# A nanobody at the surface of TraO

The starting design is a nanobody (VHH) lying against strands of the conjugal transfer protein TraO from an unclassified Nitrosomonas, possibly just one domain of that protein. Nothing here comes from experiment: structures and binding effects alike are computational predictions.

Target sequence: MYRLIVMNGCRVLQKYDQEWKTTGLIKRVEGDIKPGIYNLFLSELAQENQSYEGLLLFIDKKENIIYQNTGQGYVKHDARFFGKKPPIGKIVTIQYREGSEVQIIKN

Starting nanobody: QVQLQESGGGLVQAGGSLRLSCKASGITSDILLTTWYRQAPGKERELVALILSFGDTFTVDSVKGRFTISRDNVQNTVYLEMNNLKPEDTAVYYCNAFTRRTRENYWGQGTQVTVSS

Structure prediction before any mutation:
């Protein structure tokens, strides 16, 4: 289970293992992410034939997961759909079509 | 290798103040951030505040404006200054240090804070 503590200019990544423990720090990340605690563990997998608009919060490169805040909840996406530099800190629309076809629309 | 020692807890009347200390020893130059947690009886340990080695701080909303986290680099000590204490602040307070190079979490033993009404 992950959560992200967003501060001005950096973000603290925490993982729950009997208690919340820090696993890393992300320095000098720019974007429109308001300071606060973002409970990524509440995220749900993206579904086929759905469209998701919201802020990209965090990429877990080990698990190939990108977390998005849609304003109504958190959504997990396969990070491999996003090229080399996913637009973390930006609002994007991610459209899932039949046959595993995914389209990403940047604002 | 980092060792942490909390102190400054005790019994205080509601509206009162306490200052907790978290003194670090060992390879203290490797500490990237220090965090205060608290755990009330029957509840899970919860985040209170944190401070980065380069000075940035974060404080949770429930104690914002009442609690201030700070650091004295000469003493290798992180403080939690708690003002306008309320009975719901009653808990064991723990400090935690996260290290840059070794990426380890080190815990203190905790210090009890009891706020009477």
């Amino acid at each position: 289970m992950y959560r992200l503590i967003v501060m001005n200019g950096c973000r603290v990544l925490q993982k729950y293992d009997q208690e919340w423990k820090t696993t890393g720090l992300i320095k000098r990340v720019e974007g429109d992410i308001k300071p606060g605690i973002y409970n990524l563990f509440l995220s749900e997998l993206a579904q086929e034939n759905q469209s998701y608009e919201g802020l990209l919060l965090f990429i877990d490169k080990k698990e190939n997961i990108i977390y998005q805040n849609t304003g109504q909840g958190y959504v997990k996406h396969d990070a491999r759909f996003f090229g080399k530099k996913p637009p973390i800190g930006k609002i994007v629309t991610i459209q899932y079509r039949e046959g595993s076809e995914v389209q990403i629309i940047k604002n | 290798q980092v060792q942490l020692q909390e102190s400054g807890g005790g019994l205080v009347q509601a509206g009162g103040s306490l200052r907790l200390s978290c003194k670090a020893s060992g390879i203290t130059s490797d500490i990237l951030l220090t965090t205060w947690y608290r755990q009330a009886p029957g509840k899970e340990r919860e985040l209170v505040a944190l401070i980065l080695s380069f000075g940035d701080t974060f404080t949770v909303d429930s104690v914002k404006g009442r609690f201030t986290i700070s650091r004295d680099n000469v003493q290798n000590t992180v403080y939690l200054e708690m003002n306008n204490l309320k009975p719901e602040d009653t808990a064991v307070y723990y400090c935690n240090a996260f290290t840059r190079r070794t990426r380890e979490n080190y815990w203190g033993q905790g210090t009890q804070v009891t706020v009477s009404s």

Numbering is sequential along each chain, and all mutations are in the nanobody. Its CDR2 covers target Ile5 and Met7, while CDR1 and CDR2 both reach target Leu25. CDR3 follows the target strand from Lys21 to Gly24, and framework Tyr37 hydrogen-bonds to target Gln14.

## CDR2 and CDR3

Problem. What does D56Y, in CDR2, do to the starting design?

Solution. Predicted affinity falls steeply. Asp56 only grazes target Met7 and Asn8, and with tyrosine the nanobody cannot be placed reliably. Such light contacts do not explain the loss, though the site may prefer a compact acidic group.

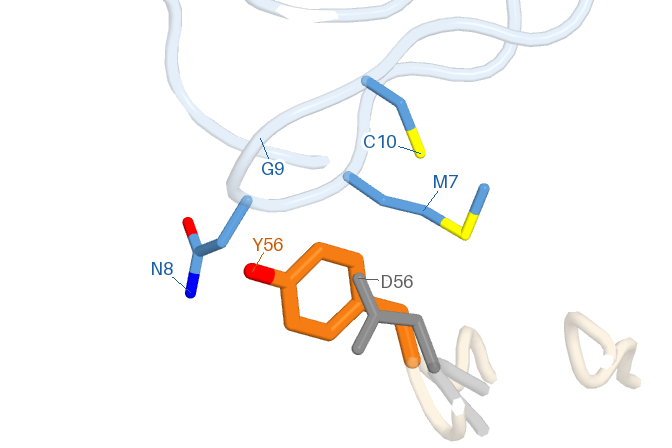
D56Y near target Met7, Asn8 and Cys10, with the old side chain gray, the new one orange and target residues blue. Throughout, dashed lines are the polar contacts of just the one model drawn; the text counts only contacts that most of the models share.

Problem. How does R103Y, in CDR3, compare with the starting design?

Solution. It is predicted to bind more weakly. Arg103 hydrogen-bonds to the backbone of target Thr23, whereas the tyrosine candidate has an uncertain binding mode. A rigid, neutral ring may be a poor substitute for a flexible, positive side chain.

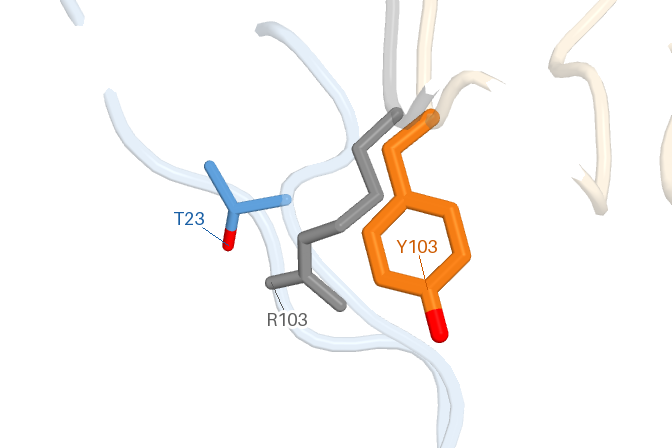
R103Y beside target Thr23.

Problem. What follows from F98G, also in CDR3?

Solution. The mutation is predicted to destabilize the complex severely. The Phe98 ring lies across target Thr22, Thr23 and Gly24, and glycine leaves no dependable docking arrangement. Since target Gly24 has no side chain, the ring probably supplies the bulk that fills this shallow spot.

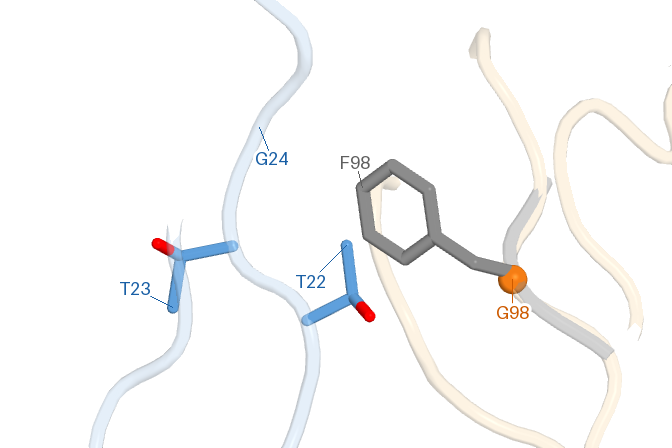
F98G, overlaid on the earlier pose, with target Thr22, Thr23 and Gly24.

Problem. How does F98N fare at the same position?

Solution. It is far inferior by the score, with no trustworthy placement. Asparagine could in principle hydrogen-bond to threonines, but its small amide apparently cannot replace the broad face that Phe98 presents to target Thr22 through Gly24.

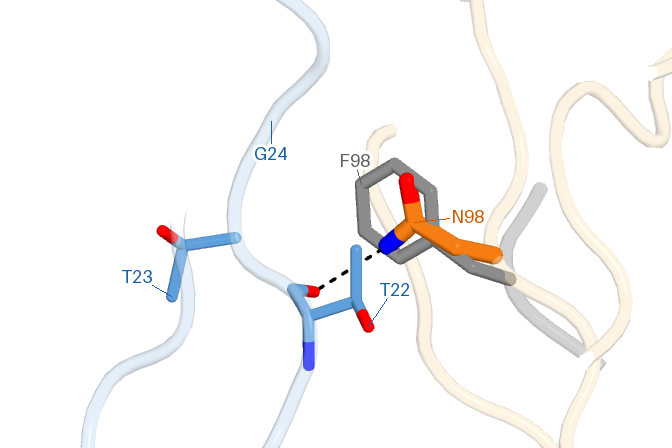
F98N beside target Thr22, Thr23 and Gly24.

## The loops around target Thr22 and Leu25

Problem. What is the effect of L33V, in CDR1?

Solution. It is predicted to boost binding and becomes the best design so far. Leucine and valine both merely brush target Thr22, but contacts appear elsewhere: Leu50 with target Val12, Leu52 with target Cys10, and framework Trp107 with target Lys21. The smaller side chain may let its neighbours settle closer.

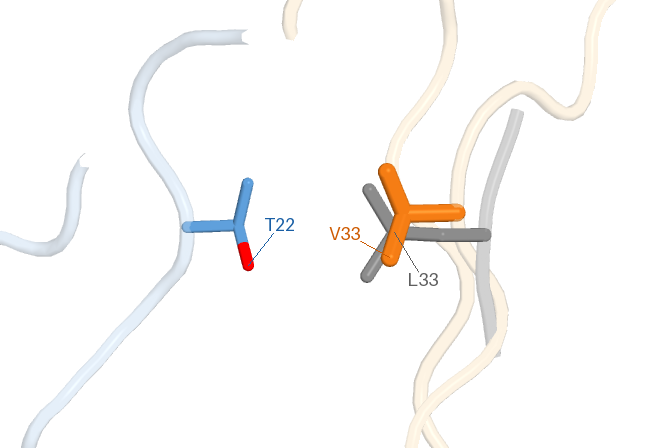
L33V beside target Thr22.

Problem. With Val33 carried forward, what does N105D do in CDR3?

Solution. It is predicted to diminish binding sharply. Asn105 rests against target Lys21 and hydrogen-bonds to the backbone of target Thr22, while the aspartate candidate cannot be positioned with confidence. Aspartate has a similar shape but lacks the amide's hydrogen-bond donor, which may matter more than any attraction to the lysine.

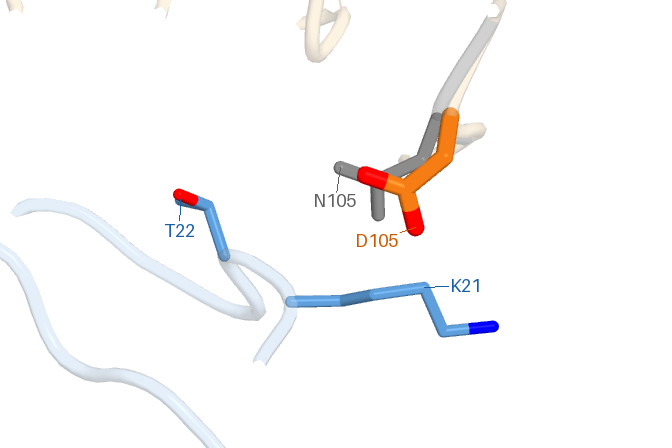
N105D, overlaid on the earlier pose, with target Lys21 and Thr22.

Problem. How does V33S compare with the best design so far?

Solution. It is predicted to bind much more weakly. The faint contact with target Thr22 fades, and both Leu47 and Leu50 lose hold of target Ile5. Smallness alone is therefore insufficient: position 33 seems to need some nonpolar bulk to support the binding face.

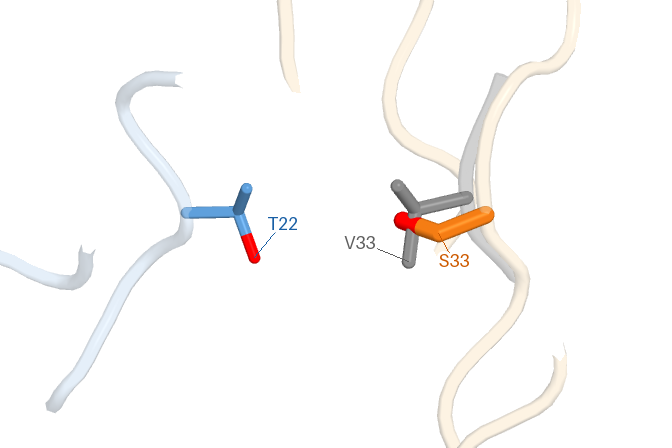
V33S near target Thr22.

Problem. What happens with L32F, next door in CDR1?

Solution. Predicted affinity falls a long way. Leu32 nestles against target Leu25, but phenylalanine leaves the binding mode unresolved. Both are hydrophobic, so the ring's size or shape is the likely difficulty.

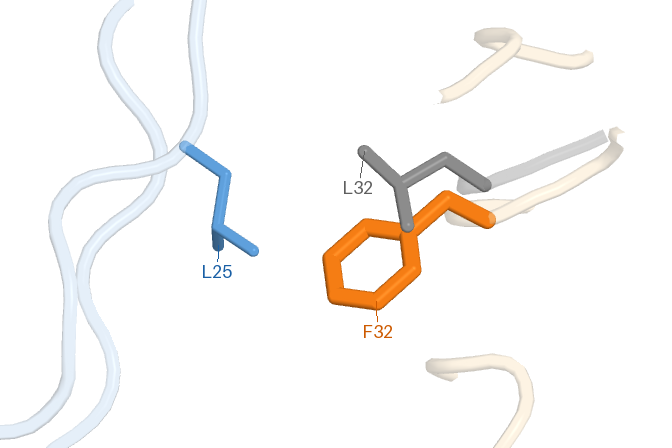
L32F beside target Leu25.

## The hydrophobic patch and the neighbouring strand

Problem. What does L50I, in CDR2, do to the Val33 design?

Solution. The mutation is predicted to stabilize the complex, making this the best design so far. Leu50 meets target Ile5, Met7 and Val12, while isoleucine keeps only Ile5 and Met7. The contacts do not explain the gain, although a side chain that branches near the backbone may suit the nanobody's strand.

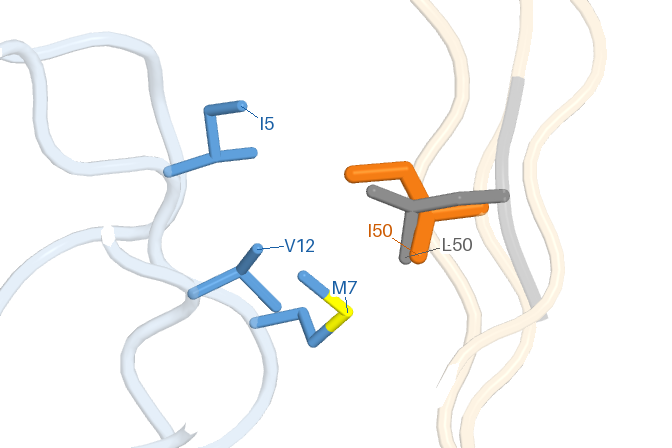
L50I with target Ile5, Met7 and Val12.

Problem. With L33V+L50I carried forward, how does N105D fare?

Solution. It is again far inferior by the score. Asn105 still touches target Lys21 and bonds to the Thr22 backbone, and aspartate again yields no reliable arrangement. The same result in this background supports a need for the neutral amide.

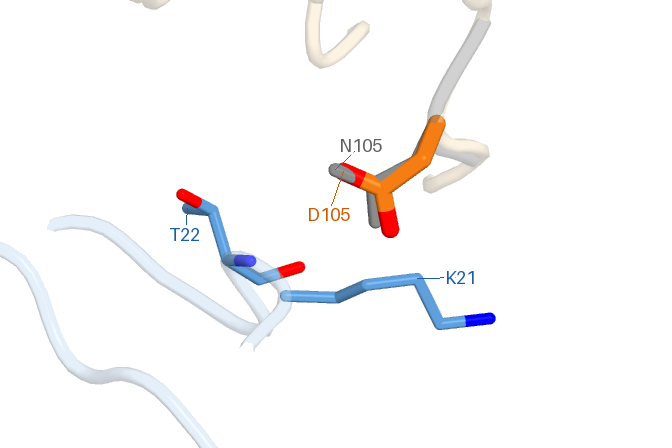
N105D, overlaid on the preceding best design's pose, with target Lys21 and Thr22.

Problem. What is the effect of L52K, in CDR2?

Solution. It is predicted to destabilize the complex greatly. Leu52 sits among target Met7, Cys10 and Leu25, and the lysine candidate finds no convincing fit. Burying a charge among these nonpolar side chains is probably costly.

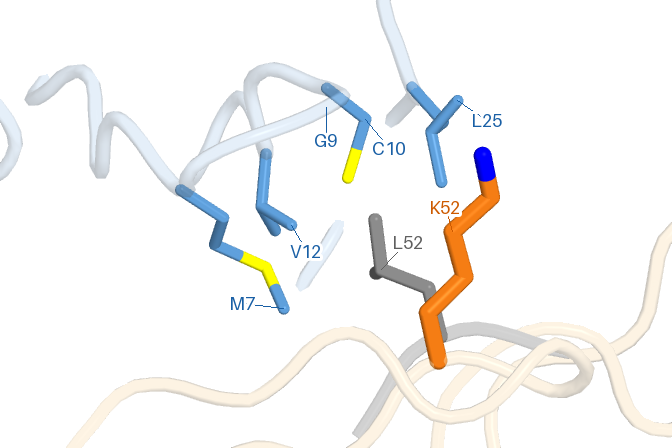
L52K among target Met7, Cys10, Val12 and Leu25.

Problem. How does F98E, in CDR3, affect the best design so far?

Solution. It is predicted to diminish binding heavily. The ring's cover over target Thr22 through Gly24 gives way to an uncertain placement. Glutamate lacks a flat nonpolar face, and these uncharged residues offer nothing to balance its charge.

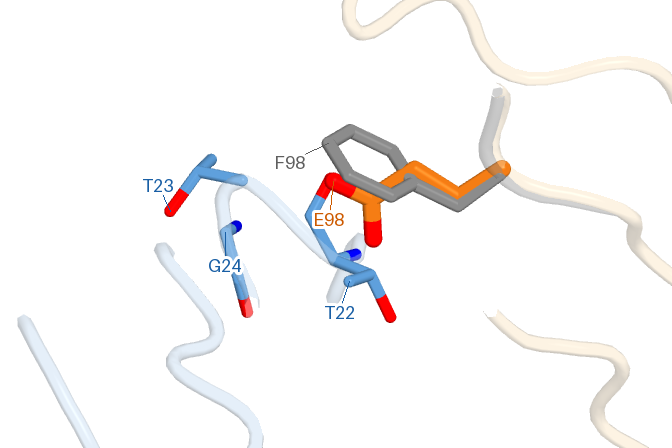
F98E, overlaid on the earlier pose, with target Thr22, Thr23 and Gly24.

Problem. What does L32I do in CDR1?

Solution. Predicted affinity stays about level, so Leu32 is retained. Isoleucine preserves the contact with target Leu25, which Val33 now reaches too. Set beside the phenylalanine result, this suggests room for an aliphatic side chain of leucine's size.

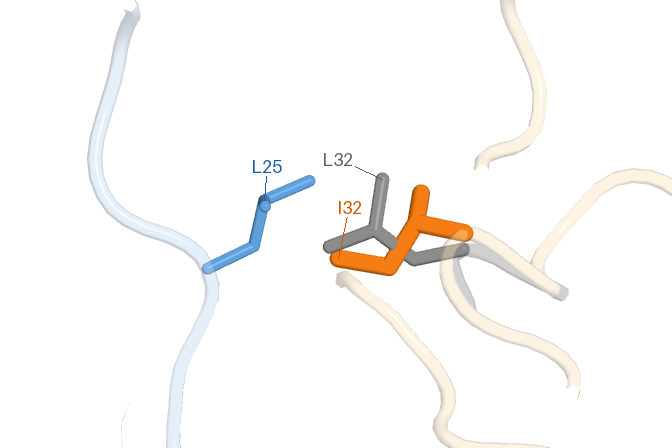
L32I beside target Leu25.

Problem. What follows from F98L, in CDR3?

Solution. The candidate is predicted to bind far more weakly and cannot be docked dependably. Leucine is hydrophobic, yet it fails to stand in for the ring over target Thr22 through Gly24. Taken with glycine, asparagine and glutamate, it points to a need for a broad, flat side chain.

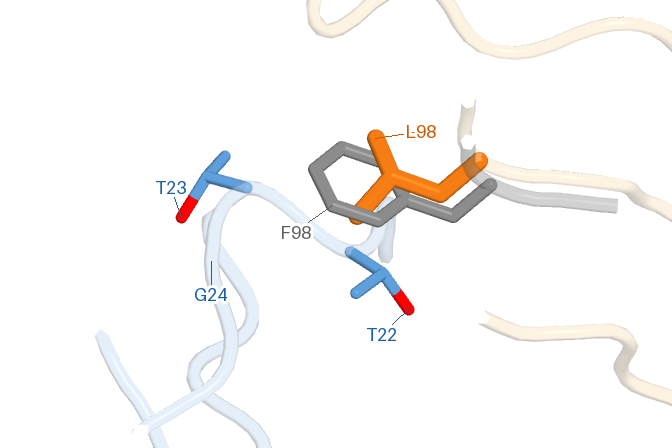
F98L beside target Thr22, Thr23 and Gly24.

## Contacts around target Met7, Asn8 and Thr23

Problem. How does L52H, in CDR2, compare with the best design so far?

Solution. Predicted affinity falls sharply. Histidine keeps target Cys10 and Leu25 but loses Met7. Nearby, Asp56 gives up its hydrogen bond to the target Asn8 side chain and its salt bridge with target Arg28, instead touching target Met7 and bonding to the backbone of Asn8 and Gly9. As with lysine, polarity at position 52 seems ill suited to this patch.

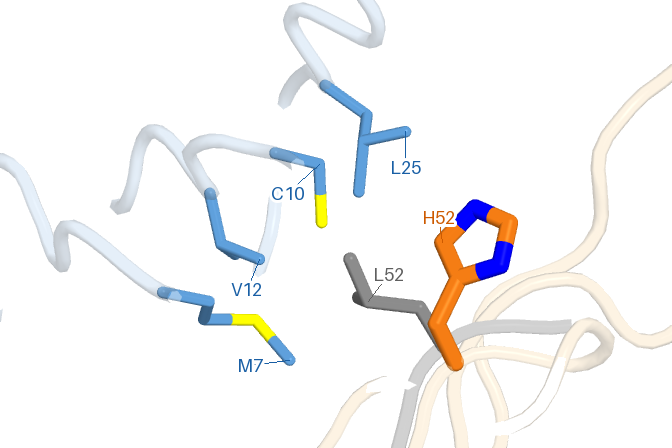
L52H among target Met7, Cys10, Val12 and Leu25.

Problem. What does L52V do at the same site?

Solution. It is roughly equal by the score, and Leu52 stays. Valine keeps target Met7 and Cys10 but loses Leu25, which Val33 picks up. Asp56 again trades its Asn8 side-chain bond and Arg28 salt bridge for contact with target Met7 and the Asn8 backbone. That shift is thus unlikely to explain the histidine result alone; nonpolar contact between position 52 and target Met7 may matter more.

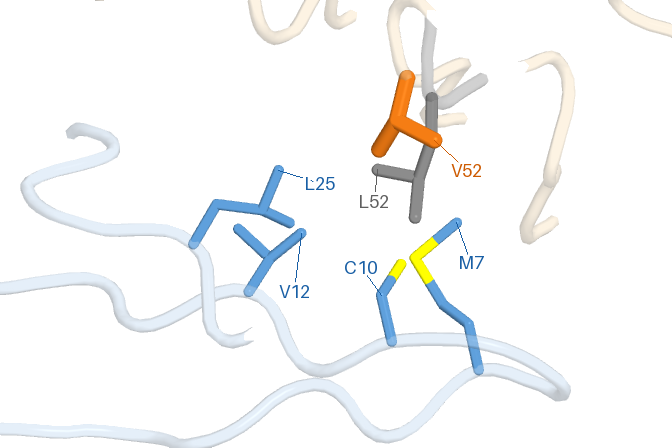
L52V among target Met7, Cys10, Val12 and Leu25.

Problem. What is the effect of D56S, in CDR2?

Solution. It is predicted to diminish binding. In the best design so far, Asp56 leans on and hydrogen-bonds to target Asn8 and pairs with target Arg28, whereas serine only skims target Met7. Ile50 also exchanges target Met7 for Val12, and Phe54 gains target Lys27. With tyrosine also unfavorable, a short carboxylate seems best suited to this polar edge.

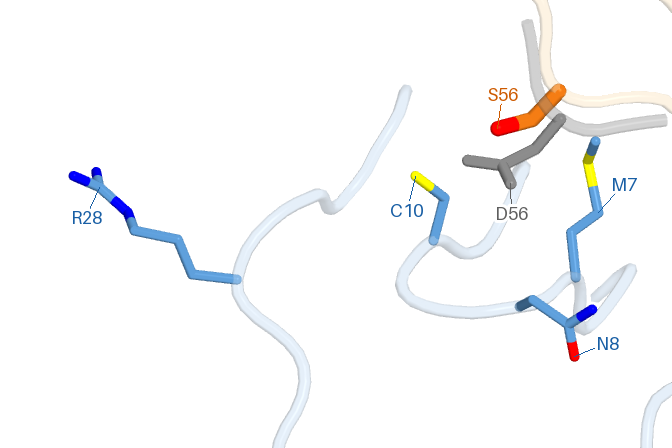
D56S near target Met7, Asn8, Cys10 and Arg28.

Problem. How does R103K fare in CDR3?

Solution. Predicted affinity is essentially unchanged, and Arg103 is kept. Lysine makes no lasting contact with the target, so arginine's bond to the target Thr23 backbone appears dispensable. Lysine shares the positive charge and flexibility that tyrosine lacks, and these may be what counts.

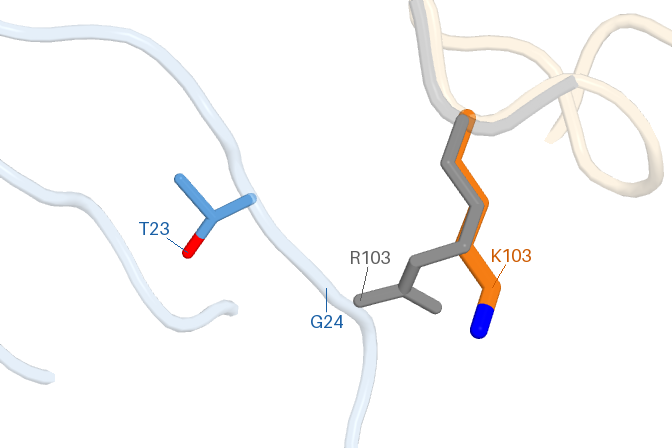
R103K near target Thr23 and Gly24.

## The whole interface

The best design overall carries L33V+L50I. It is far superior to the start by the score, and its predicted interface is moderately confident.

Final nanobody: QVQLQESGGGLVQAGGSLRLSCKASGITSDILVTTWYRQAPGKERELVAIILSFGDTFTVDSVKGRFTISRDNVQNTVYLEMNNLKPEDTAVYYCNAFTRRTRENYWGQGTQVTVSS

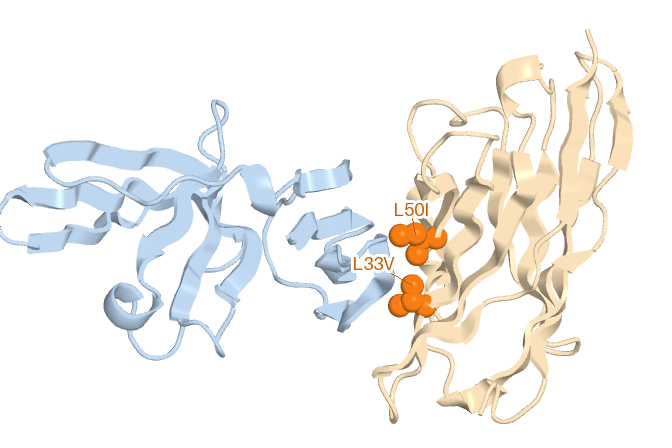
The final complex, with the target pale blue, the nanobody pale orange and the side chains that differ from the start as orange spheres.

The predictions favor nonpolar cover over target Ile5, Met7, Cys10 and Leu25. In the nanobody, that means isoleucine at 50, leucine or valine at 52 and leucine or isoleucine at 32, with valine at 33 in support. Leu47, Phe54 and Phe58 share this surface, although they were not varied.

Along target Lys21 to Gly24, the predictions favor the Phe98 ring, the Asn105 amide and either arginine or lysine at 103. They also favor Asp56 beside target Asn8 and Arg28. Untested framework contacts complete the interface: Tyr37 with target Gln14 and Trp20, Arg45 with target Glu19, and Trp107 with target Lys21.

The changes they argue against are lysine or histidine at 52, serine at 33, tyrosine or serine at 56, an aromatic ring at 32 or 103, aspartate at 105, and giving up the ring at 98.